Side-chain changes in a minibinder against a ketosteroid isomerase-related protein

The target is a bacterial ketosteroid isomerase-related protein. Its site combines a helical surface, a short loop and a strand whose backbone is open to hydrogen bonding.

Target sequence: MSNIARVREIYTAFASGDVPTILSHLREDVIWEYDKQDAGIPWLVPRHGRNEVPKFFQALGGLDLRKFQPKTLLESGNIVVALNDIVFVVKATGKEVVEEDEVHIWHFDSDGQVTKFCHKTDTHEHWVALRGS

Starting minibinder, 85 residues: GGNMPTDPELAKELVAAFQEIYKNPENEGVGYRTYQKMQDLDKKYPDENVAERYVERSRKLYRDNAPDKEKFQKAVQEIIDELKQ

Structure prediction before any mutation:
């Protein structure tokens, strides 16, 4: 199975809230949001280990996710890059975030397990939406 | 019965949820939003087994029919028709 097929399975599982299937693709020591520091944006907090990744899905409970549409998946070596359209409203503030081509980066080991993952996004826009100004 | 809610308001909410999935077959965010709504409905209607019945049915819907858009929408419409009985 290709790594693109694995990312597609992860996104299909996401669409139906099948978190156990998503977690089954992650290596036990996965680094979630490997490129970030904790800036107080709950859905962009770095998380270490598969057992901590459910906290990301809990953080999504604060969002009204109106659109998540994967468009283009590109693979090179052990990396898959996905381009996605995202629209959500932060429930606490009522502020909307609209992102064309938000980038997800998935890194895989030779066994097809995800070793690290991140959202590459305009974190300033997320921070402003969360804070209400 | 086994494949229909007993509360008509729950049936209406489930129809609306699957109609959004039907209209937006490539929008996986609508799917996830619907999953969250079903979790809320499961709490609101604890005797209807919404999570066991409709969350699992939605997971099977996506697993078995994506990425074939036509097949997916046909399967969604069958669920909608069933709920409208």
């Amino acid at each position: 199975m290709s790594n693109i097929a694995r990312v597609r399975e992860i996104y299909t599982a996401f669409a139906s809230g099948d978190v156990p299937t998503i977690l089954s693709h992650l290596r036990e020591d996965v680094i979630w949001e490997y490129d970030k520091q904790d800036a107080g944006i709950p859905w962009l907090v770095p998380r270490h280990g598969r057992n901590e990744v459910p906290k990301f899905f809990q953080a999504l409970g604060g969002l009204d996710l109106r659109k998540f549409q994967p468009k283009t998946l590109l693979e090179s070596g052990n990396i898959v890059v996905a381009l996605n359209d995202i629209v959500f409203v932060v429930k606490a503030t009522g502020k909307e975030v609209v992102e064309e081509d938000e980038v997800h980066i998935w890194h895989f080991d030779s066994d097809g397990q995800v070793t690290k993952f991140c959202h590459k996004t305009d974190t300033h826009e997320h921070w402003v939406a969360l804070r209400g100004s | 019965g086994g494949n229909m809610p007993t509360d008509p308001e729950l049936a209406k909410e489930l129809v609306a949820a699957f109609q959004e999935i039907y209209k937006n077959p490539e929008n996986e965010g609508v799917g996830y939003r619907t999953y969250q709504k079903m979790q809320d409905l499961d709490k609101k209607y604890p005797d209807e087994n919404v999570a066991e019945r409709y969350v699992e049915r939605s997971r099977k819907l996506y697993r078995d029919n994506a990425p074939d858009k036509e097949k997916f929408q046909k399967a969604v419409q069958e669920i909608i028709d069933e709920l409208k009985q």

All structures and binding outcomes here are predicted by computation, and none is an experimental result. Each candidate is made from the best design so far, called the current lead, and compared with it. Residues belong to the binder unless marked as the target's.

What follows from Glu26His, Glu28Asp and Gly31Ala? Glu28 rests against target Tyr11, Ala15 and Pro70 and shares a backbone hydrogen bond with target Phe68, while the other two only graze the site. The candidate ranks far lower, with no reliable binding pose. Shortening residue 28 may cost packing, though any of the changes could contribute.

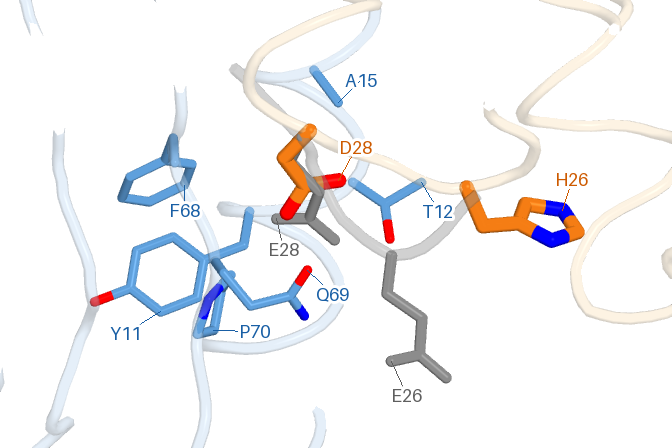
Glu28Asp and Glu26His near target Tyr11, Ala15, Phe68 and Pro70, with old side chains gray, new ones orange and target residues blue. In every panel, a dashed line is a polar contact in that particular model; the text follows the consensus of the predictions, so the two can differ.

How do Tyr35Ser and Arg63Gln fare, when Tyr35 covers target Ser16 and Gly17 and Arg63 brushes target Thr12? Predicted binding is reduced. Ser35 reaches only target Ser16, Tyr32 leaves target Leu60, and Arg59 loses its hydrogen bond to target Gly17. The tyrosine may help seat its neighbors.

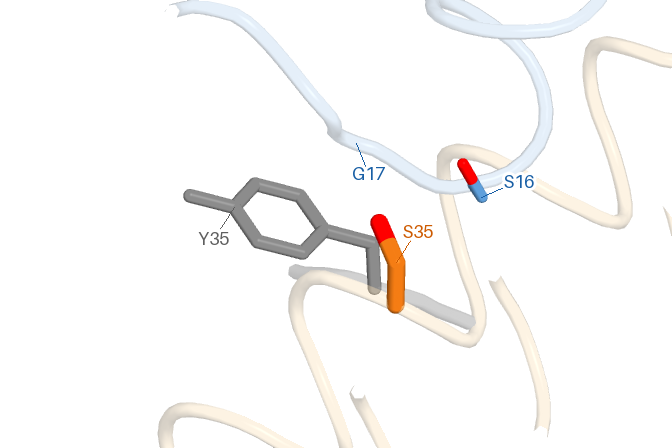
Tyr35Ser beside target Ser16 and Gly17.

What about Val55Ile, Ser58Asn and Arg59Tyr? The first two positions skim target Ser16, while Arg59 lies against target Ser16 and Asp18 and hydrogen-bonds to the backbone of target Gly17. This candidate underperforms in silico. Tyr59 retains the packing but lacks the hydrogen bond, a plausible cause.

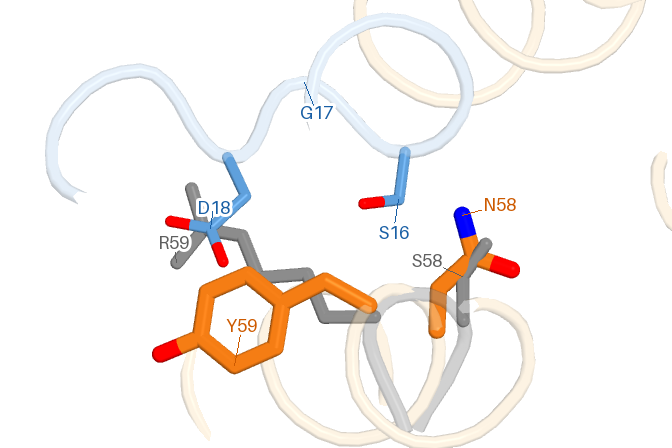
Arg59Tyr and Ser58Asn with target Ser16, Gly17 and Asp18.

What happens when Tyr35Ser, over target Ser16 and Gly17, is paired with Ala66Asn, at the fringe of target Thr12? The pair ranks lower. Asn66 hydrogen-bonds to target Thr12, but Ser35 hardly reaches the surface, so the new bond apparently cannot offset the lost packing.

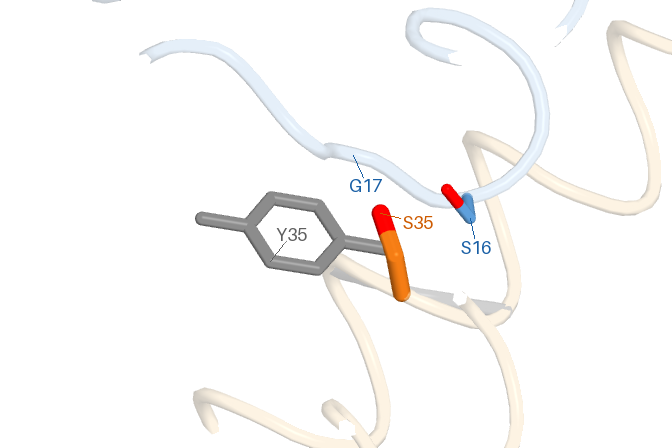
Tyr35Ser facing target Ser16 and Gly17.

Where do Gln36Leu, Tyr62Arg and Ala66Leu leave the design? Tyr62 sits on target Ala15 and Ser16, whereas Gln36 and Ala66 make only glancing contacts. It ranks below the current lead. Arg62 lies on target Thr12 and Ala15, and Arg33 and Arg59 gain contacts. However, Asn27 loses its bond to target Arg66 and Tyr32 leaves target Leu60 and Leu65, which may outweigh the gains.

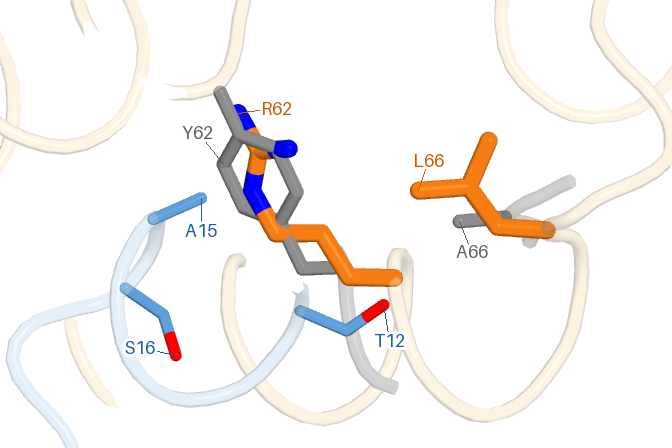
Tyr62Arg and Ala66Leu near target Thr12, Ala15 and Ser16.

What is the effect of Tyr35Asn and Tyr62Leu, replacing rings that together span target Ala15, Ser16 and Gly17? Predicted binding is sharply reduced, and no dependable pose emerges. Broad rings probably cover these small target residues better than shorter side chains do.

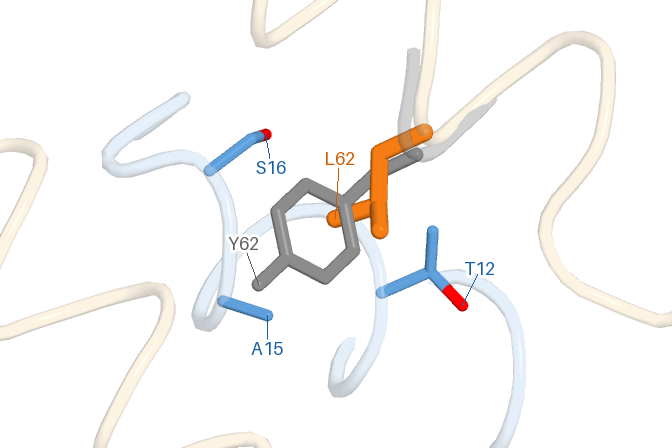
Tyr62Leu alongside target Thr12, Ala15 and Ser16.

How does a candidate with Asn27Asp, Tyr62Arg and Ala66Asn compare? Asn27 touches target Lys67 and hydrogen-bonds to the backbone of target Arg66 and Phe68; Tyr62 covers target Ala15 and Ser16, and Ala66 grazes target Thr12. It ranks far lower. Asp27 loses the bond to target Arg66 and Arg62 meets only target Ala15, although Asn66 and Arg59 gain hydrogen bonds. Aspartate lacks asparagine's amide donor, which may explain part of the drop.

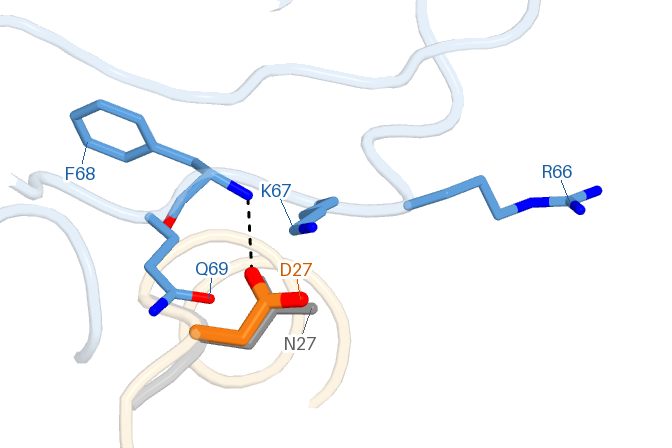
Asn27Asp by target Arg66, Lys67, Phe68 and Gln69.

What do Glu28Lys and Pro67Tyr do, given that Glu28 lies on target Tyr11, Ala15 and Pro70 and Pro67 has no lasting contact? Predicted binding is improved, and this becomes the current lead. Lys28 keeps the backbone bond and rests on target Ala15, Phe68 and Pro70. Tyr67 reaches target Arg8, and Ala66 settles against target Thr12. Lysine's longer hydrocarbon stem, the added ring or both could be responsible.

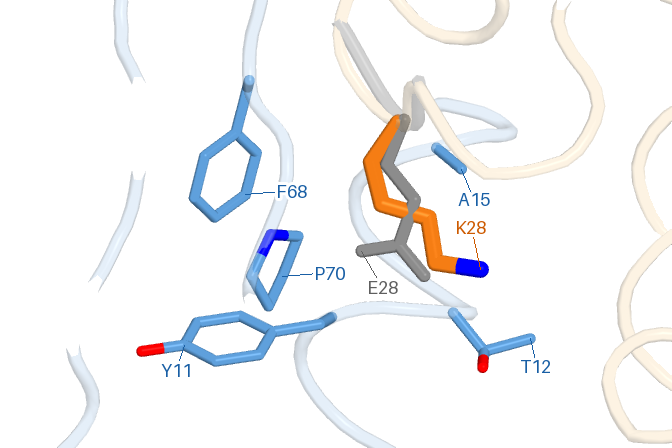
Glu28Lys among target Tyr11, Ala15, Phe68 and Pro70.

With Lys28 and Tyr67 carried forward, what comes of Tyr35Phe and Arg59Phe? The old residues cover target Ser16 to Asp18, with Arg59 bonded to the backbone there. The candidate underperforms badly in silico and cannot be placed reliably. Both changes strip polar groups, which this target loop may need from a partner.

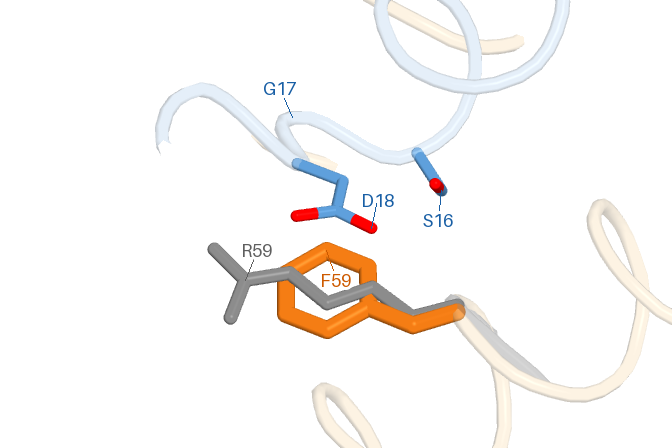
Arg59Phe overlaid on the earlier design's pose, near target Ser16, Gly17 and Asp18.

How do Glu26Arg, Arg59Phe and Tyr62Glu turn out? Glu26 now meets target Gln69, Arg59 holds target Ser16 to Asp18, and Tyr62 covers target Ala15 and Ser16. The combination ranks far lower, without a trustworthy pose. Losing the arginine's hydrogen bond while putting a charge beside target Ala15 is a possible explanation.

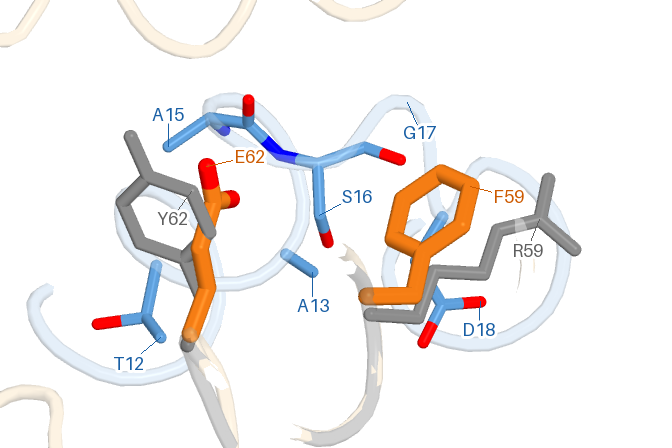
Arg59Phe and Tyr62Glu overlaid on the earlier design's pose, near target Ala15, Ser16, Gly17 and Asp18.

What results from Tyr32Phe, Arg33Tyr and Gln36Met? Tyr32 contacts target Phe14, Gly17, Leu60 and Leu65, Arg33 forms a salt bridge with target Asp64, and Gln36 is peripheral. Predicted binding is greatly reduced. Phe32 reaches target Phe57, and Tyr33 trades the salt bridge for bonds to the backbone of target Leu60 and Leu63. The binder shifts, Gly29 loses its backbone bond to target Phe68, and Lys28 leaves target Pro70. The new contacts seem a poor exchange for the original alignment along the strand.

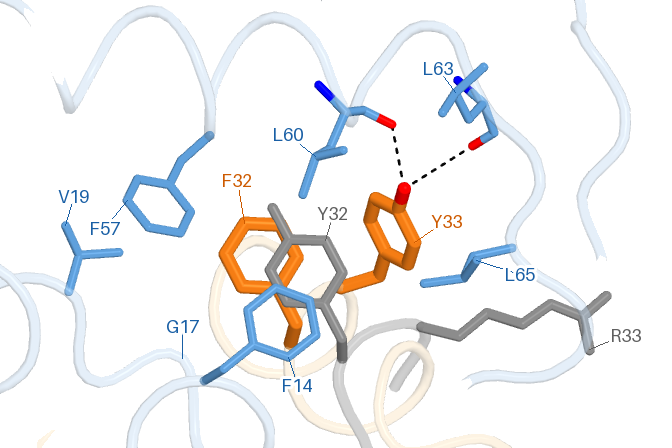
Tyr32Phe and Arg33Tyr with target Phe14, Phe57, Leu60, Leu63 and Leu65.

Where do Glu26Arg and Ala66Leu rank, replacing residues that rest on target Gln69 and Thr12, respectively? They rank lower. Leu66 still meets target Thr12, and Lys28 and Tyr62 gain packing, but Arg26 only skims target Phe68 and Gln69. An acidic side chain may be the better partner for that glutamine's amide.

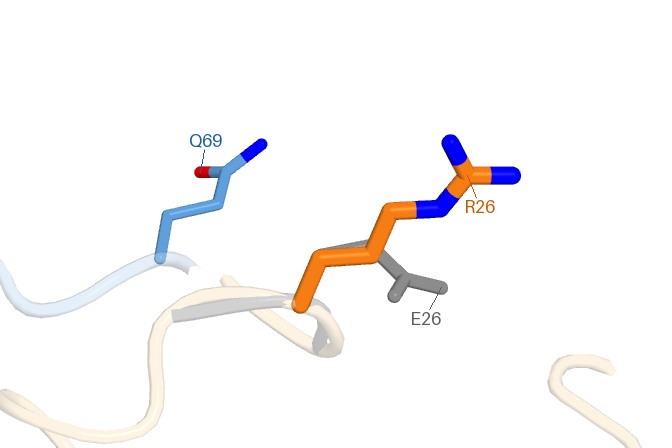
Glu26Arg next to target Gln69.

What about Tyr22Arg, Lys28Phe and Ser58Leu? Tyr22 has no persistent contact, Lys28 lies on target Ala15, Phe68 and Pro70, and Ser58 brushes target Ser16. This candidate outperforms the current lead in silico and replaces it. Phe28 adds target Tyr11 and Thr12 to the lysine's contacts, Leu58 presses on target Ser16, and Tyr67 gains target Thr12. Arg22 stays off the interface, while Tyr32 and Tyr62 give up some packing. The ring likely suits this largely nonpolar patch, though its contribution is not isolated.

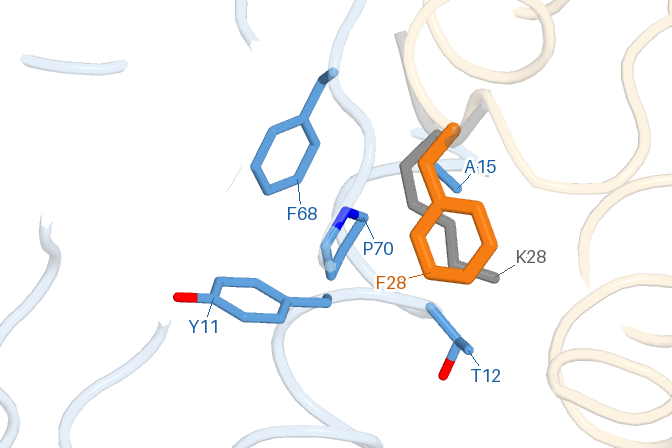
Lys28Phe among target Tyr11, Thr12, Ala15, Phe68 and Pro70.

With those changes kept, how do Phe28Val and Ala66Gly fare? Phe28 spans the patch from target Tyr11 to Pro70, and Ala66 lightly touches target Thr12. Predicted binding is reduced. Val28 misses target Tyr11 and Thr12, Gly66 has no stable contact, and Tyr67 leaves target Thr12. Tyr32 and Tyr62 recover their packing, yet that is not enough, suggesting that reach at position 28 matters.

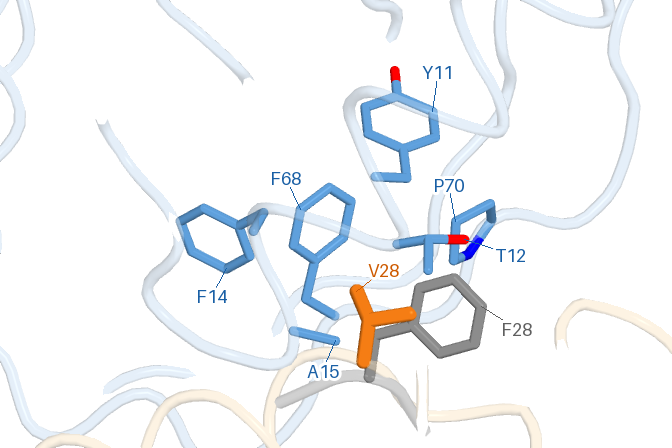
Phe28Val with target Tyr11, Thr12, Ala15, Phe68 and Pro70.

What happens with Tyr62Leu and Ala66Gln, when Tyr62 rests on target Ala15 and Ala66 grazes target Thr12? The candidate underperforms in silico. Leu62 meets target Ala15 and Ser16, and Gln66 remains marginal, so the contacts do not explain the decline.

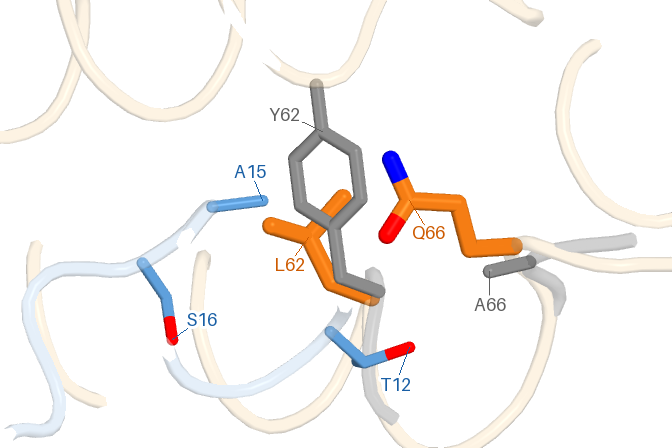
Tyr62Leu and Ala66Gln near target Thr12, Ala15 and Ser16.

How do Glu26Asp and Arg59Gln compare? Glu26 hydrogen-bonds to target Gln69, and Arg59 to the backbone of target Ser16 and Gly17. Predicted binding is essentially unchanged, and the current lead stays. Asp26 still touches target Gln69, while Gln59 keeps the packing and the bond to target Ser16. This similar chemistry, with added packing from Tyr62 and Ala66, may balance the lost bonds.

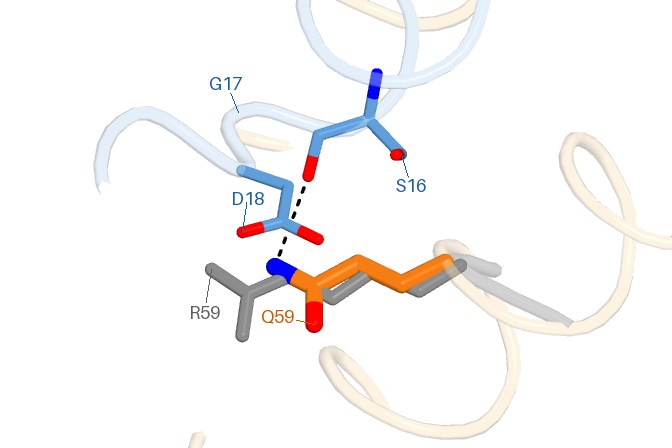
Arg59Gln beside target Ser16, Gly17 and Asp18.

What follows from Gly29Trp, Arg33Tyr and Arg59Lys? Gly29 pairs with the backbone of target Phe68, Arg33 bridges to target Asp64, and Arg59 bonds to target Ser16 and Gly17. The candidate ranks far lower and has no credible pose. Tryptophan may crowd the close backbone approach, and tyrosine cannot form the salt bridge, but the three effects cannot be separated.

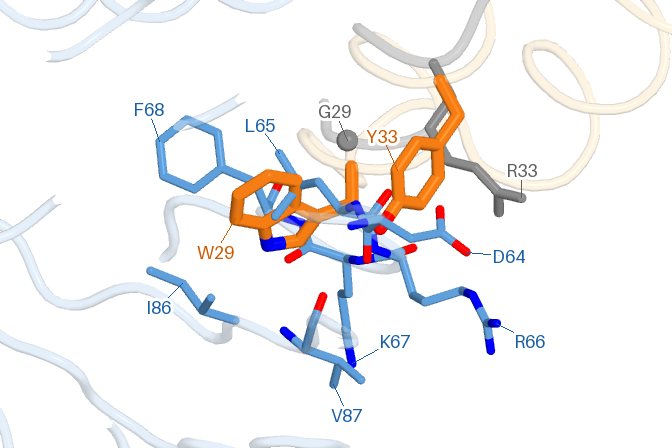
Gly29Trp and Arg33Tyr overlaid on the earlier design's pose, near target Asp64, Leu65, Arg66, Lys67 and Phe68.

The best design overall carries Tyr22Arg, Glu28Phe, Ser58Leu and Pro67Tyr. It ranks far higher than the start, and its interface is predicted with confidence.

Final sequence: GGNMPTDPELAKELVAAFQEIRKNPENFGVGYRTYQKMQDLDKKYPDENVAERYVERLRKLYRDNAYDKEKFQKAVQEIIDELKQ

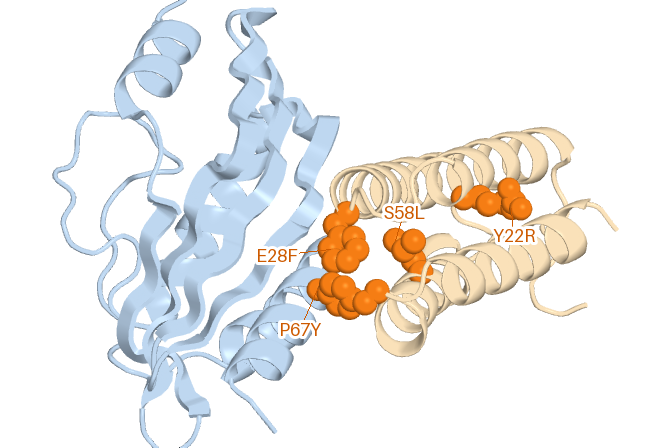
The final complex, with the target pale blue, the binder pale orange and side chains that differ from the start as orange spheres.

The predictions favor a binder that follows the target strand closely. Asn27 offers an amide to the backbone of target Arg66 and Phe68, and the backbones of Phe28 and Gly29 pair with target Phe68. Flanking them are an acidic residue at 26 for target Gln69 and Arg33 for target Asp64. At position 28, a large nonpolar ring appears best at bridging the target's helix and strand.

Over the target's helix and loop, the predictions favor tyrosines at 32, 35 and 62, and a residue at 59 that bonds to the target backbone, either arginine or glutamine. Leu58 and Tyr67 extend the packing, although each arrives with other changes. The likely things to avoid, all inferred from combined changes, are short side chains at 28 or 35, bulk at 29, aspartate at 27, aromatic rings at 33 or 59, and replacing Tyr62.